# Recognition of RusA by an Antibody Fv

The surface covered by this antibody Fv lay across the strands of endodeoxyribonuclease RusA from Cellulosilyticum and reached onto neighbouring loops and helices. It mixed charged and polar side chains with small nonpolar patches. All structures and outcomes described here were computed by a model, and none was measured in an experiment.

Target sequence: MAIRFTVPGEPKGKARPRVFNQGGKSHAMTPQDTLSYESLVKWVFTNTMEARKLQGEIEAKIVAMYPIPKAMTKKNRQLIDEGKLHPTKKPDLDNVAKIILDSLNKVAFDDDSQVTRLIVEKHFSDNPRVEVTLIERFEKK

Starting design: VH: EVQLQESGAELMKPGASVKISCKATGYTDEHLFLEWIKQRPGHSLEWIGEILVSLGSTYYNEKVKGKVTFTADASSNTAYMQLSSLTSEDSAVYYCAREDFSTLYWGQGTTLTVSS VL: DIELTQSPATLSVTPGDSVSLSCRASQSILTNLHWYQQKSHESPRLLIKYVNERASGIPSRFSGSGSGTDFTLSINSVETEDFGVYFCQQSRKKLVTFGGGTKLDIK

Computed backbone of the complex, before any changes:
Amino acid sequence: MAIRFTVPGEPKGKARPRVFNQGGKSHAMTPQDTLSYESLVKWVFTNTMEARKLQGEIEAKIVAMYPIPKAMTKKNRQLIDEGKLHPTKKPDLDNVAKIILDSLNKVAFDDDSQVTRLIVEKHFSDNPRVEVTLIERFEKK
Amino acid sequence: EVQLQESGAELMKPGASVKISCKATGYTDEHLFLEWIKQRPGHSLEWIGEILVSLGSTYYNEKVKGKVTFTADASSNTAYMQLSSLTSEDSAVYYCAREDFSTLYWGQGTTLTVSS
Amino acid sequence: DIELTQSPATLSVTPGDSVSLSCRASQSILTNLHWYQQKSHESPRLLIKYVNERASGIPSRFSGSGSGTDFTLSINSVETEDFGVYFCQQSRKKLVTFGGGTKLDIK
């Protein structure tokens, strides 16, 4: 069984409680503008049609898409377009993985100890987001 | 660079079955998700379903229940779609597409014509 | 099922014109909206993913906007190579659905 979903917005890390940042004080709000990141992750997952609690061994792939700095040079932008330049800024990938997996506990699986393979990557994107794939390799009866 | 090669055009009689293939080349990741989409003139595009080639896991549009069967050969990165009990309504271009986090990268399509 | 309604069905323009194509969803799909171009006798090509991210190799004259239920594809200064059919696609739910398309014709 395979479940794929996309969490909109800049990648977040599970390091400590965040100070509330009301970035662009937008008054045209969407669910992603009003939810905590963990609540958003759960909401996106539960609203995916194939969303079911996985019982077996899980392979998880988490691809974090970070915003491209506006001051990026033309050369570096080309390297990003070629897939040769990657983000080296916070949040760290282990913290990104932790917040995604913690958000999915008791929802996508009983315990993240079911995850037997974890792949986490950073990339730049004009549309910051976190792409998550959960693959159940061995189904439990 | 990933390329999708679909099998050639098919001319079939009503009541027959046909098997359309889609082979991916240049794909290096472990898990390949292939989608099938039907295009008829004058109709909206219709998602048929998907197969995870590495594991053979399938998901079908409920509307094609009993019409379509997906299979795969993981060693060759090839997916197959079998259509059964063909009717004139099955005449269409059938695309396979590689799915990459909800977006589609399309093959060239296979034209199926069902006529008596 | 999530229905996508595209308007207009056909849009006739002269090269150099700027145009906007509409896609409306029957329920909120957040930002899970993608745009494809299909030229005559070709397969669809990905233009824009997640409302506003251009796919690799797509010219900057293509842009997208919207959220929730109302989405727009904009083409600034249409070129002769841009004529064809444009489809929106939602990925909010596993049952992927497409709009009926907008045909962009030369006037």
């Amino acid at each position: 069984m395979a479940i794929r979903f996309t969490v909109p917005g800049e990648p977040k890390g599970k390091a400590r409680p965040r100070v509330f940042n009301q970035g662009g004080k937008s008054h045209a709000m969407t669910p992603q503008d009003t939810l905590s990141y963990e609540s958003l992750v759960k909401w996106v997952f539960t609203n995916t049609m194939e969303a079911r609690k996985l019982q077996g061994e899980i392979e998880a792939k988490i691809v974090a898409m970070y915003p491209i700095p506006k001051a990026m040079t033309k050369k570096n932008r080309q390297l990003i377009d070629e897939g040769k330049l990657h983000p080296t800024k916070k949040p760290d990938l282990d913290n990104v993985a932790k917040i995604i997996l913690d958000s999915l506990n008791k929802v996508a699986f009983d315990d993240d100890s079911q995850v037997t393979r974890l792949i986490v990557e950073k990339h730049f994107s004009d549309n910051p987001r976190v792409e998550v794939t959960l693959i159940e390799r061995f189904e439990k009866k | 660079e990933v390329q999708l090669q679909e099998s050639g055009a098919e001319l079939m009689k009503p009541g027959a079955s046909v098997k359309i293939s889609c082979k991916a080349t240049g794909y290096t990741d472990e898990h390949l998700f292939l989608e099938w989409i039907k295009q008829r003139p004058g109709h909206s595009l219709e998602w048929i379903g998907e197969i995870l080639v590495s594991l053979g896991s399938t998901y079908y549009n409920e509307k094609v229940k009993g019409k379509v069967t997906f299979t795969a050969d993981a060693s060759s990165n090839t997916a197959y779609m079998q259509l059964s009990s063909l009717t004139s309504e099955d005449s269409a271009v059938y695309y396979c597409a590689r799915e990459d986090f909800s977006t589609l990268y399309w093959g060239q399509g296979t034209t199926l014509t069902v006529s008596s | 099922d999530i229905e996508l309604t595209q308007s207009p069905a056909t849009l006739s323009v002269t090269p150099g014109d700027s145009v906007s194509l509409s896609c409306r969803a029957s329920q909120s799909i957040l930002t899970n909206l993608h745009w494809y171009q299909q030229k005559s006798h070709e397969s669809p090509r990905l233009l824009i993913k997640y409302v506003n991210e251009r796919a690799s190799g797509i010219p900057s004259r293509f842009s997208g906007s919207g959220s929730g239920t109302d989405f727009t594809l904009s083409i600034n200064s249409v070129e002769t190579e841009d004529f064809g059919v444009y489809f929106c696609q939602q990925s909010r739910k596993k049952l992927v659905t497409f709009g009926g398309g907008t045909k962009l014709d030369i006037k």

Residues are numbered sequentially along each chain, without a standard antibody scheme. Those marked heavy or light belong to the binder.

## 1. Heavy phenylalanine 101 to histidine

The first design changed heavy phenylalanine 101 to histidine in CDR-H3. The starting design had no reliable placement on the target, so the phenylalanine's contacts were unknown.

The result was far superior by the score and became the working design. Heavy His101 rested against target Val63 and Glu131 and hydrogen-bonded to the glutamate. A flat ring with polar nitrogens probably suited this partly charged site better than a hydrocarbon ring.

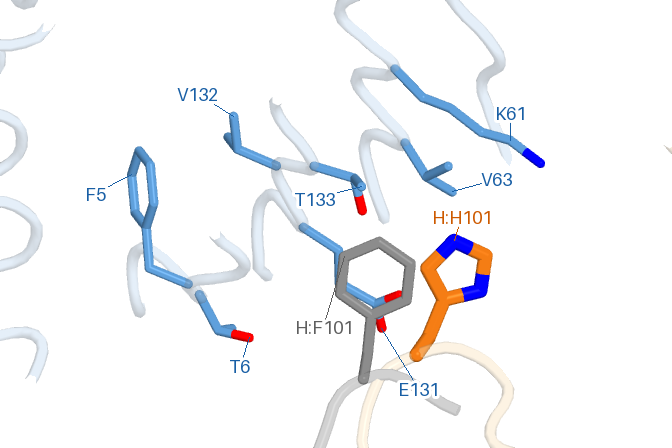
Heavy phenylalanine 101 (gray) to histidine (orange), with target residues in blue, including Val63, Glu131 and Thr133. These views use one predicted model apiece and draw its polar contacts as dashes; only those that persist from model to model count as bonds in the text.

## 2. Heavy histidine 31 to methionine

In CDR-H1, heavy histidine 31 was changed to methionine. The histidine had hydrogen-bonded to target Glu59 and lain against Ile135.

By the score this design was far inferior, and histidine stayed. Methionine touched target Glu59, Lys61, Thr133 and Ile135, and salt bridges appeared elsewhere, while light Asn52 lost its bond to the backbone of target Asp126. The added contacts apparently could not replace the lost hydrogen bonds.

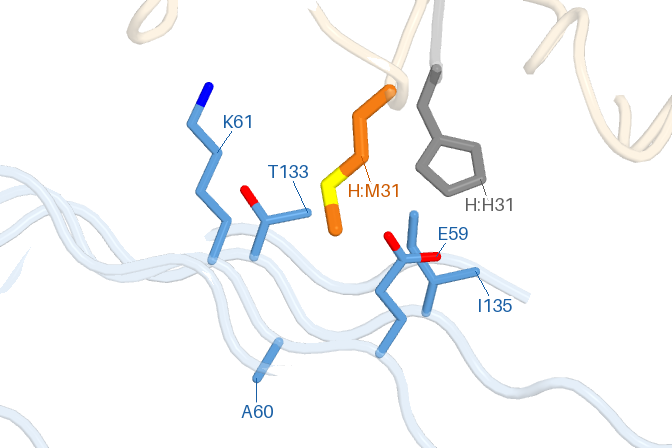
Heavy histidine 31 to methionine, beside target Glu59, Lys61, Thr133 and Ile135.

## 3. Heavy phenylalanine 33 to valine

The change of heavy phenylalanine 33 to valine, also in CDR-H1, replaced a ring that contacted target Ala2, Arg4 and Ile135.

The variant scored as far inferior and was set aside. It could not be placed reliably on the target. Valine may have lacked the broad, flat face needed to cover these residues, particularly the arginine, whose charged group can stack on aromatic rings.

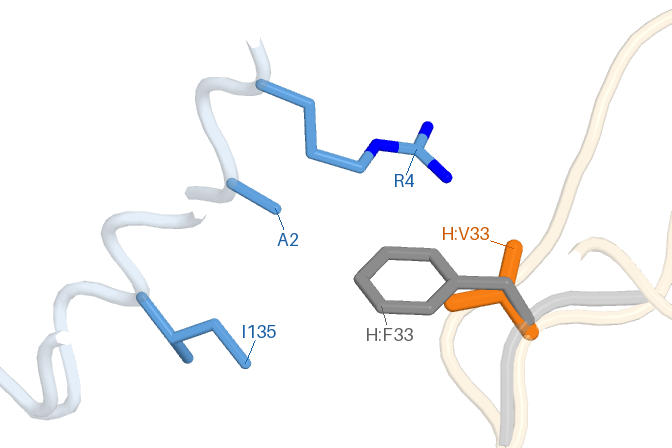
Heavy phenylalanine 33 to valine, laid onto the earlier design's pose beside target Ala2, Arg4 and Ile135.

## 4. Heavy phenylalanine 33 to isoleucine and light asparagine 32 to histidine

This design paired heavy phenylalanine 33 to isoleucine with light asparagine 32 to histidine in CDR-L1. The ring had covered target Ala2, Arg4 and Ile135, whereas the asparagine had only grazed Thr6.

The pair proved far inferior by the score, and neither change was kept. No dependable arrangement of the complex emerged. Loss of the ring was a plausible cause, given the valine result, but the two changes could not be separated.

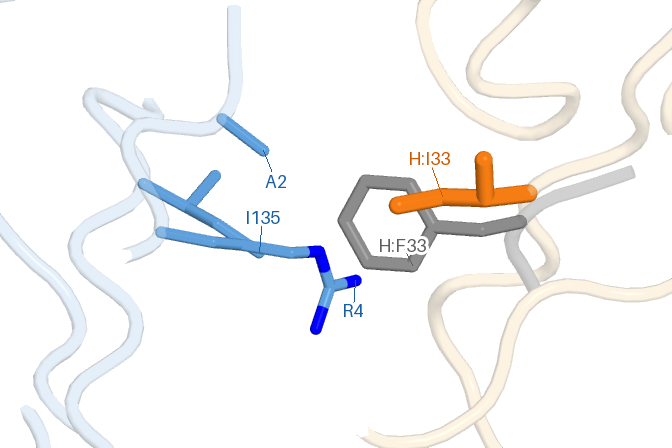
Heavy phenylalanine 33 to isoleucine, with target Ala2, Arg4 and Ile135.

## 5. Light glutamate 53 to tyrosine

Light glutamate 53, in CDR-L2, was changed to tyrosine. It had formed a hydrogen bond with target Ser125 and a salt bridge with Arg129.

The score marked this design as far inferior, so glutamate remained. The binder's position became uncertain, perhaps because a bulky, neutral ring could not reproduce the charge pairing.

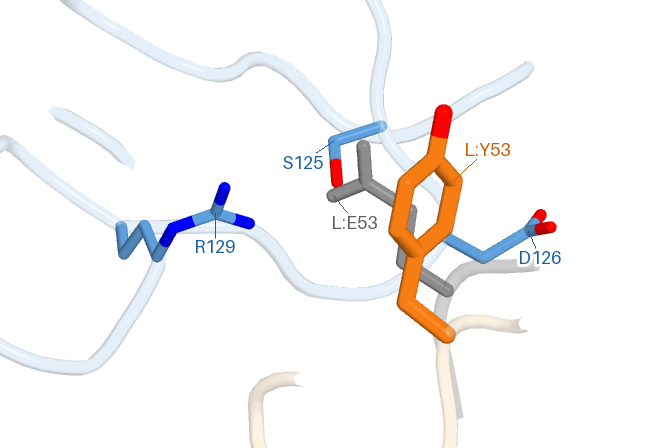
Light glutamate 53 to tyrosine, near target Ser125, Asp126 and Arg129.

## 6. Heavy glutamate 50 and light tyrosine 50 to tryptophan

Heavy glutamate 50 in CDR-H2 and light tyrosine 50 in CDR-L2 were both changed to tryptophan. The glutamate had made a salt bridge with target Arg4. The tyrosine had nestled against target Thr6, Asn127, Arg129 and Glu131, hydrogen-bonding to Thr6 and, through its own backbone, to Asn127.

This combination was far inferior by the score and was dropped. The model found no convincing placement. The lost charge, the added bulk or both could have been responsible.

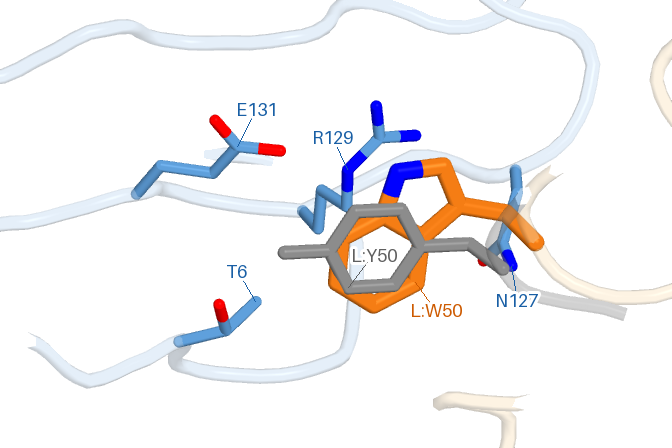
Light tyrosine 50 to tryptophan, among target Thr6, Asn127, Arg129 and Glu131.

## 7. Light tyrosine 50 to serine

Here the sole change was light tyrosine 50 to serine, at the position touching target Thr6, Asn127, Arg129 and Glu131.

Serine was far inferior by the score, leaving the working design unchanged. The complex had no well-defined geometry. Although serine retained a hydroxyl, it was probably too short to reach target Thr6 or fill the ring's space.

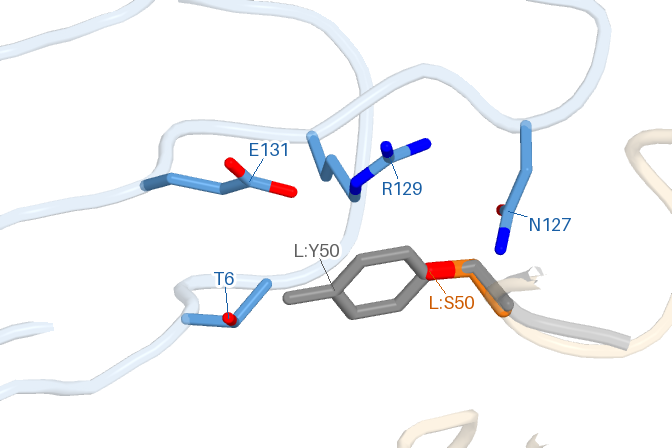
Light tyrosine 50 to serine, with target Thr6, Asn127, Arg129 and Glu131.

## 8. Light asparagine 52 to arginine

Light asparagine 52 was changed to arginine in CDR-L2. The asparagine had sat against target Asp126, hydrogen-bonding to that residue's backbone and to Asn127.

A far inferior design resulted, as judged by the score, and it was not retained. Arginine merely brushed both target residues, although contacts formed elsewhere, including a salt bridge from heavy Glu35 to target Arg4. The short amide seemed to match this loop in a way that the long cation did not.

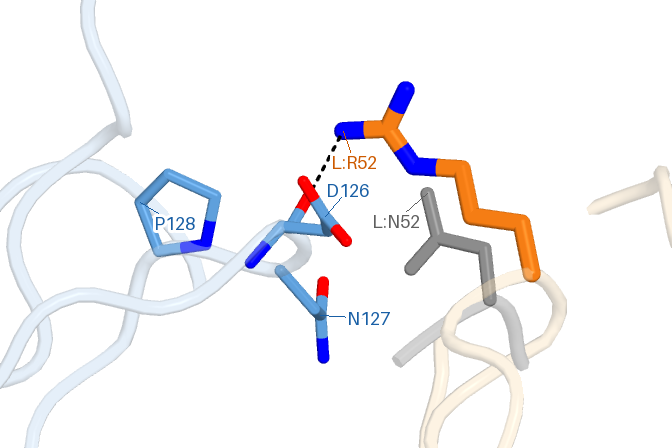
Light asparagine 52 to arginine, beside target Asp126, Asn127 and Pro128.

## 9. Heavy serine 102 to threonine

In CDR-H3, heavy serine 102 was changed to threonine. The serine had made only glancing contact with target Thr6.

Superior by the score, this variant became the working design. Threonine itself had no consistent target contact, but heavy His101 exchanged its Val63 contact and Glu131 hydrogen bond for contact with target Arg4 and a bond to the Phe5 backbone. Heavy Leu52 met target Ile135, while light Tyr50 left target Glu131. The benefit was probably indirect, with the branched side chain adjusting the loop's shape.

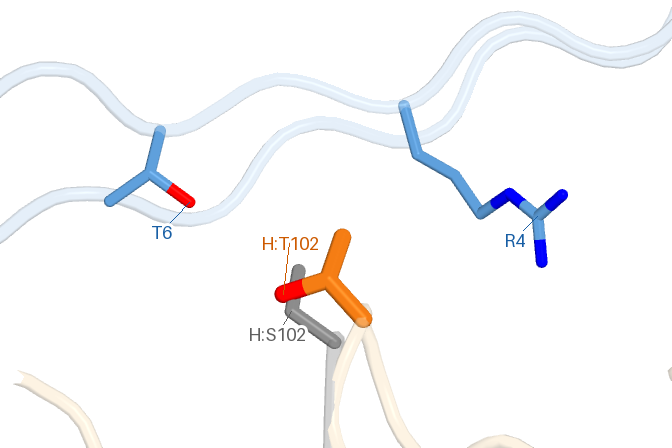
Heavy serine 102 to threonine, near target Arg4 and Thr6.

## 10. Heavy glutamate 99 to serine and light valine 96 to tyrosine

Heavy glutamate 99 to serine in CDR-H3 accompanied light valine 96 to tyrosine in CDR-L3. The glutamate had lain against target Arg4 in a salt bridge, and the valine had made no lasting target contact.

The design was superior by the score, and both changes were carried forward. Heavy Ser99 hydrogen-bonded to target Arg4, which light Tyr96 grazed and heavy Thr102 now contacted. Heavy Tyr59 reached target Glu50, while light Lys93 lost its bond to the backbone of target Asn47. With heavy Glu35 and Glu50 also near the arginine, removing one acid may have eased charge crowding, but neither change could be credited alone.

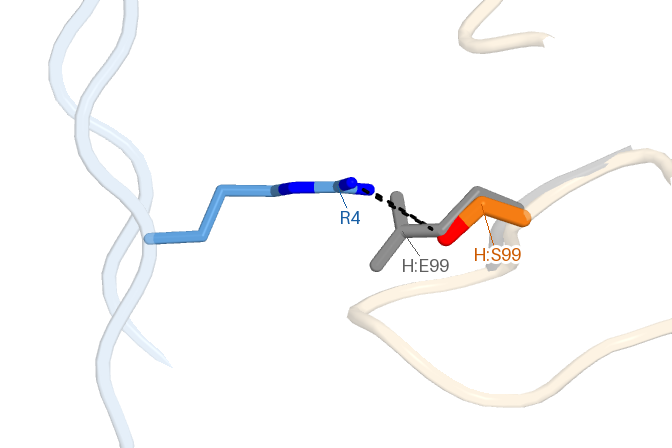
Heavy glutamate 99 to serine, beside target Arg4.

## 11. Light tyrosine 50 to glutamine

Light tyrosine 50 was changed to glutamine. In the working design it contacted target Thr6, Asn127 and Arg129, with hydrogen bonds to the first two.

The score placed glutamine as inferior, and tyrosine was kept. Glutamine preserved the contacts with target Asn127 and Arg129 but lost Thr6. Hydrogen bonds from heavy His101 to target Thr133 and from light Asn52 to target Asn127 also disappeared. The flexible amide appeared to fill only part of tyrosine's role.

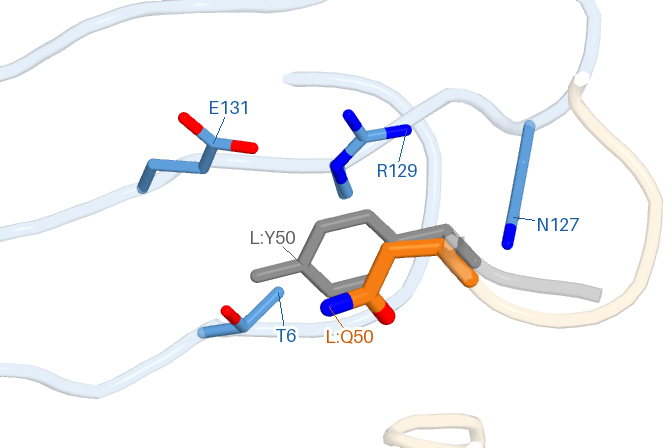
Light tyrosine 50 to glutamine, among target Thr6, Asn127, Arg129 and Glu131.

## 12. Heavy phenylalanine 33 to leucine

Heavy phenylalanine 33, by now resting on target Ala2, Arg4 and Thr133, was changed to leucine.

This design was far inferior by the score and was discarded. Like the valine and isoleucine variants, it lacked a trustworthy placement. Hydrophobicity alone therefore seemed insufficient, pointing to a need for the ring's size or flatness.

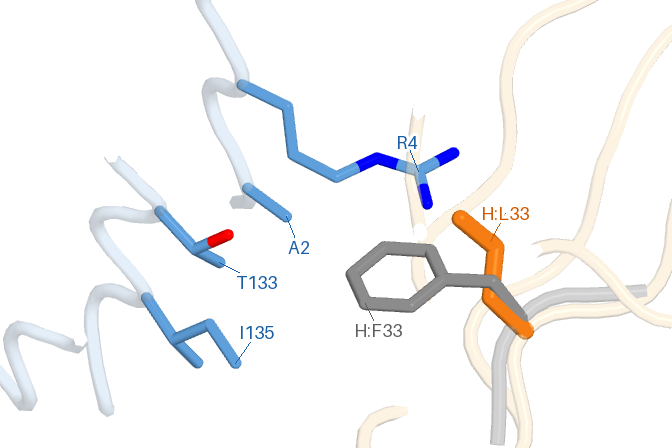
Heavy phenylalanine 33 to leucine, laid onto the earlier design's pose with target Ala2, Arg4, Thr133 and Ile135.

## 13. Light tyrosine 50 to arginine

The change of light tyrosine 50 to arginine replaced the ring lying against target Thr6, Asn127 and Arg129.

By the score, arginine was far inferior, and the working design stood. The binder shifted, bringing the new side chain against target Met49, and heavy Tyr59 lost its contact with target Glu50. Repulsion from target Arg129 may have compounded the loss of the ring.

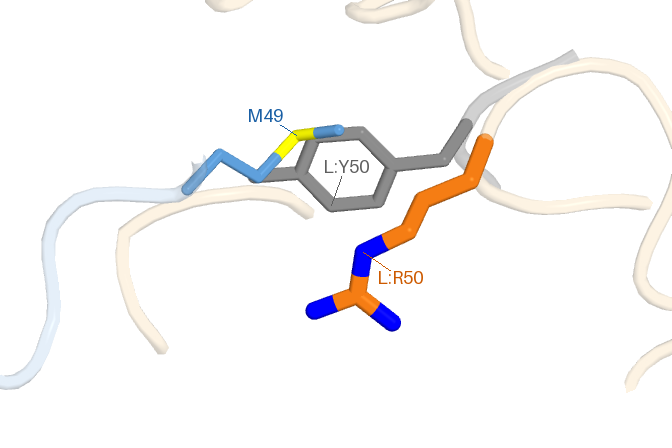
Light tyrosine 50 to arginine, with the old binder laid onto the new pose beside target Met49.

## 14. Heavy serine 57 to asparagine and light tyrosine 96 to leucine

This design combined heavy serine 57 to asparagine in CDR-H2 with light tyrosine 96 to leucine. The serine had hydrogen-bonded to the backbone of target Met1, and the tyrosine had skimmed Arg4.

The result was about level by the score and was not adopted. Asparagine only brushed target Met1 and Ala2, leucine had no persistent contact, and heavy Thr102 left target Arg4. Both positions appeared tolerant, although opposing effects could have cancelled.

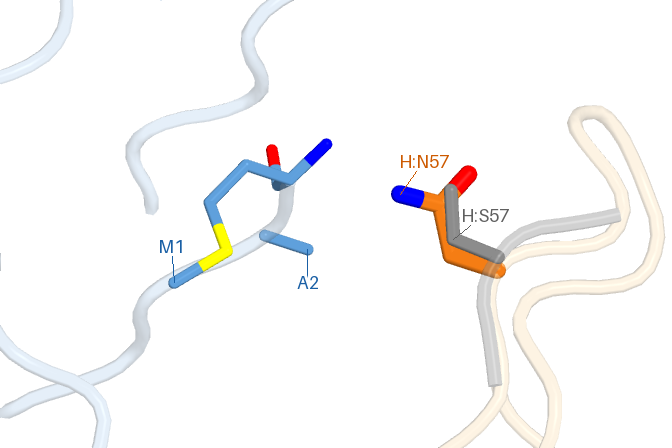
Heavy serine 57 to asparagine, near target Met1 and Ala2.

## What the surface favored

The best design overall was design 10, far superior to the start by the score and with a confidently predicted interface. It carried heavy Ser99, His101 and Thr102 together with light Tyr96.

Final design: VH: EVQLQESGAELMKPGASVKISCKATGYTDEHLFLEWIKQRPGHSLEWIGEILVSLGSTYYNEKVKGKVTFTADASSNTAYMQLSSLTSEDSAVYYCARSDHTTLYWGQGTTLTVSS VL: DIELTQSPATLSVTPGDSVSLSCRASQSILTNLHWYQQKSHESPRLLIKYVNERASGIPSRFSGSGSGTDFTLSINSVETEDFGVYFCQQSRKKLYTFGGGTKLDIK

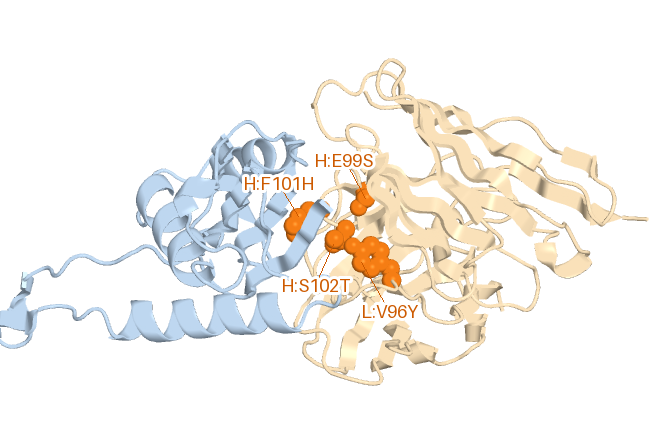
The final complex, with the target pale blue, the binder pale orange and side chains differing from the start as orange spheres.

On the strands, the predictions favored surrounding target Arg4 with an aromatic ring at heavy 33 and acids at heavy 35 and 50. They preferred histidine at heavy 101, which finally hydrogen-bonded to target Thr6, Thr133 and the Phe5 backbone, with threonine beside it at heavy 102. Histidine was also favored at heavy 31, facing target Glu59.

Along the target stretch from Ser125 to Arg129, they favored tyrosine at light 50, a short amide at light 52 and an acid at light 53. They disfavored aliphatic replacements for heavy Phe33 or His31, every tested substitute for light Tyr50, and bulkier residues in place of light Asn52 or Glu53.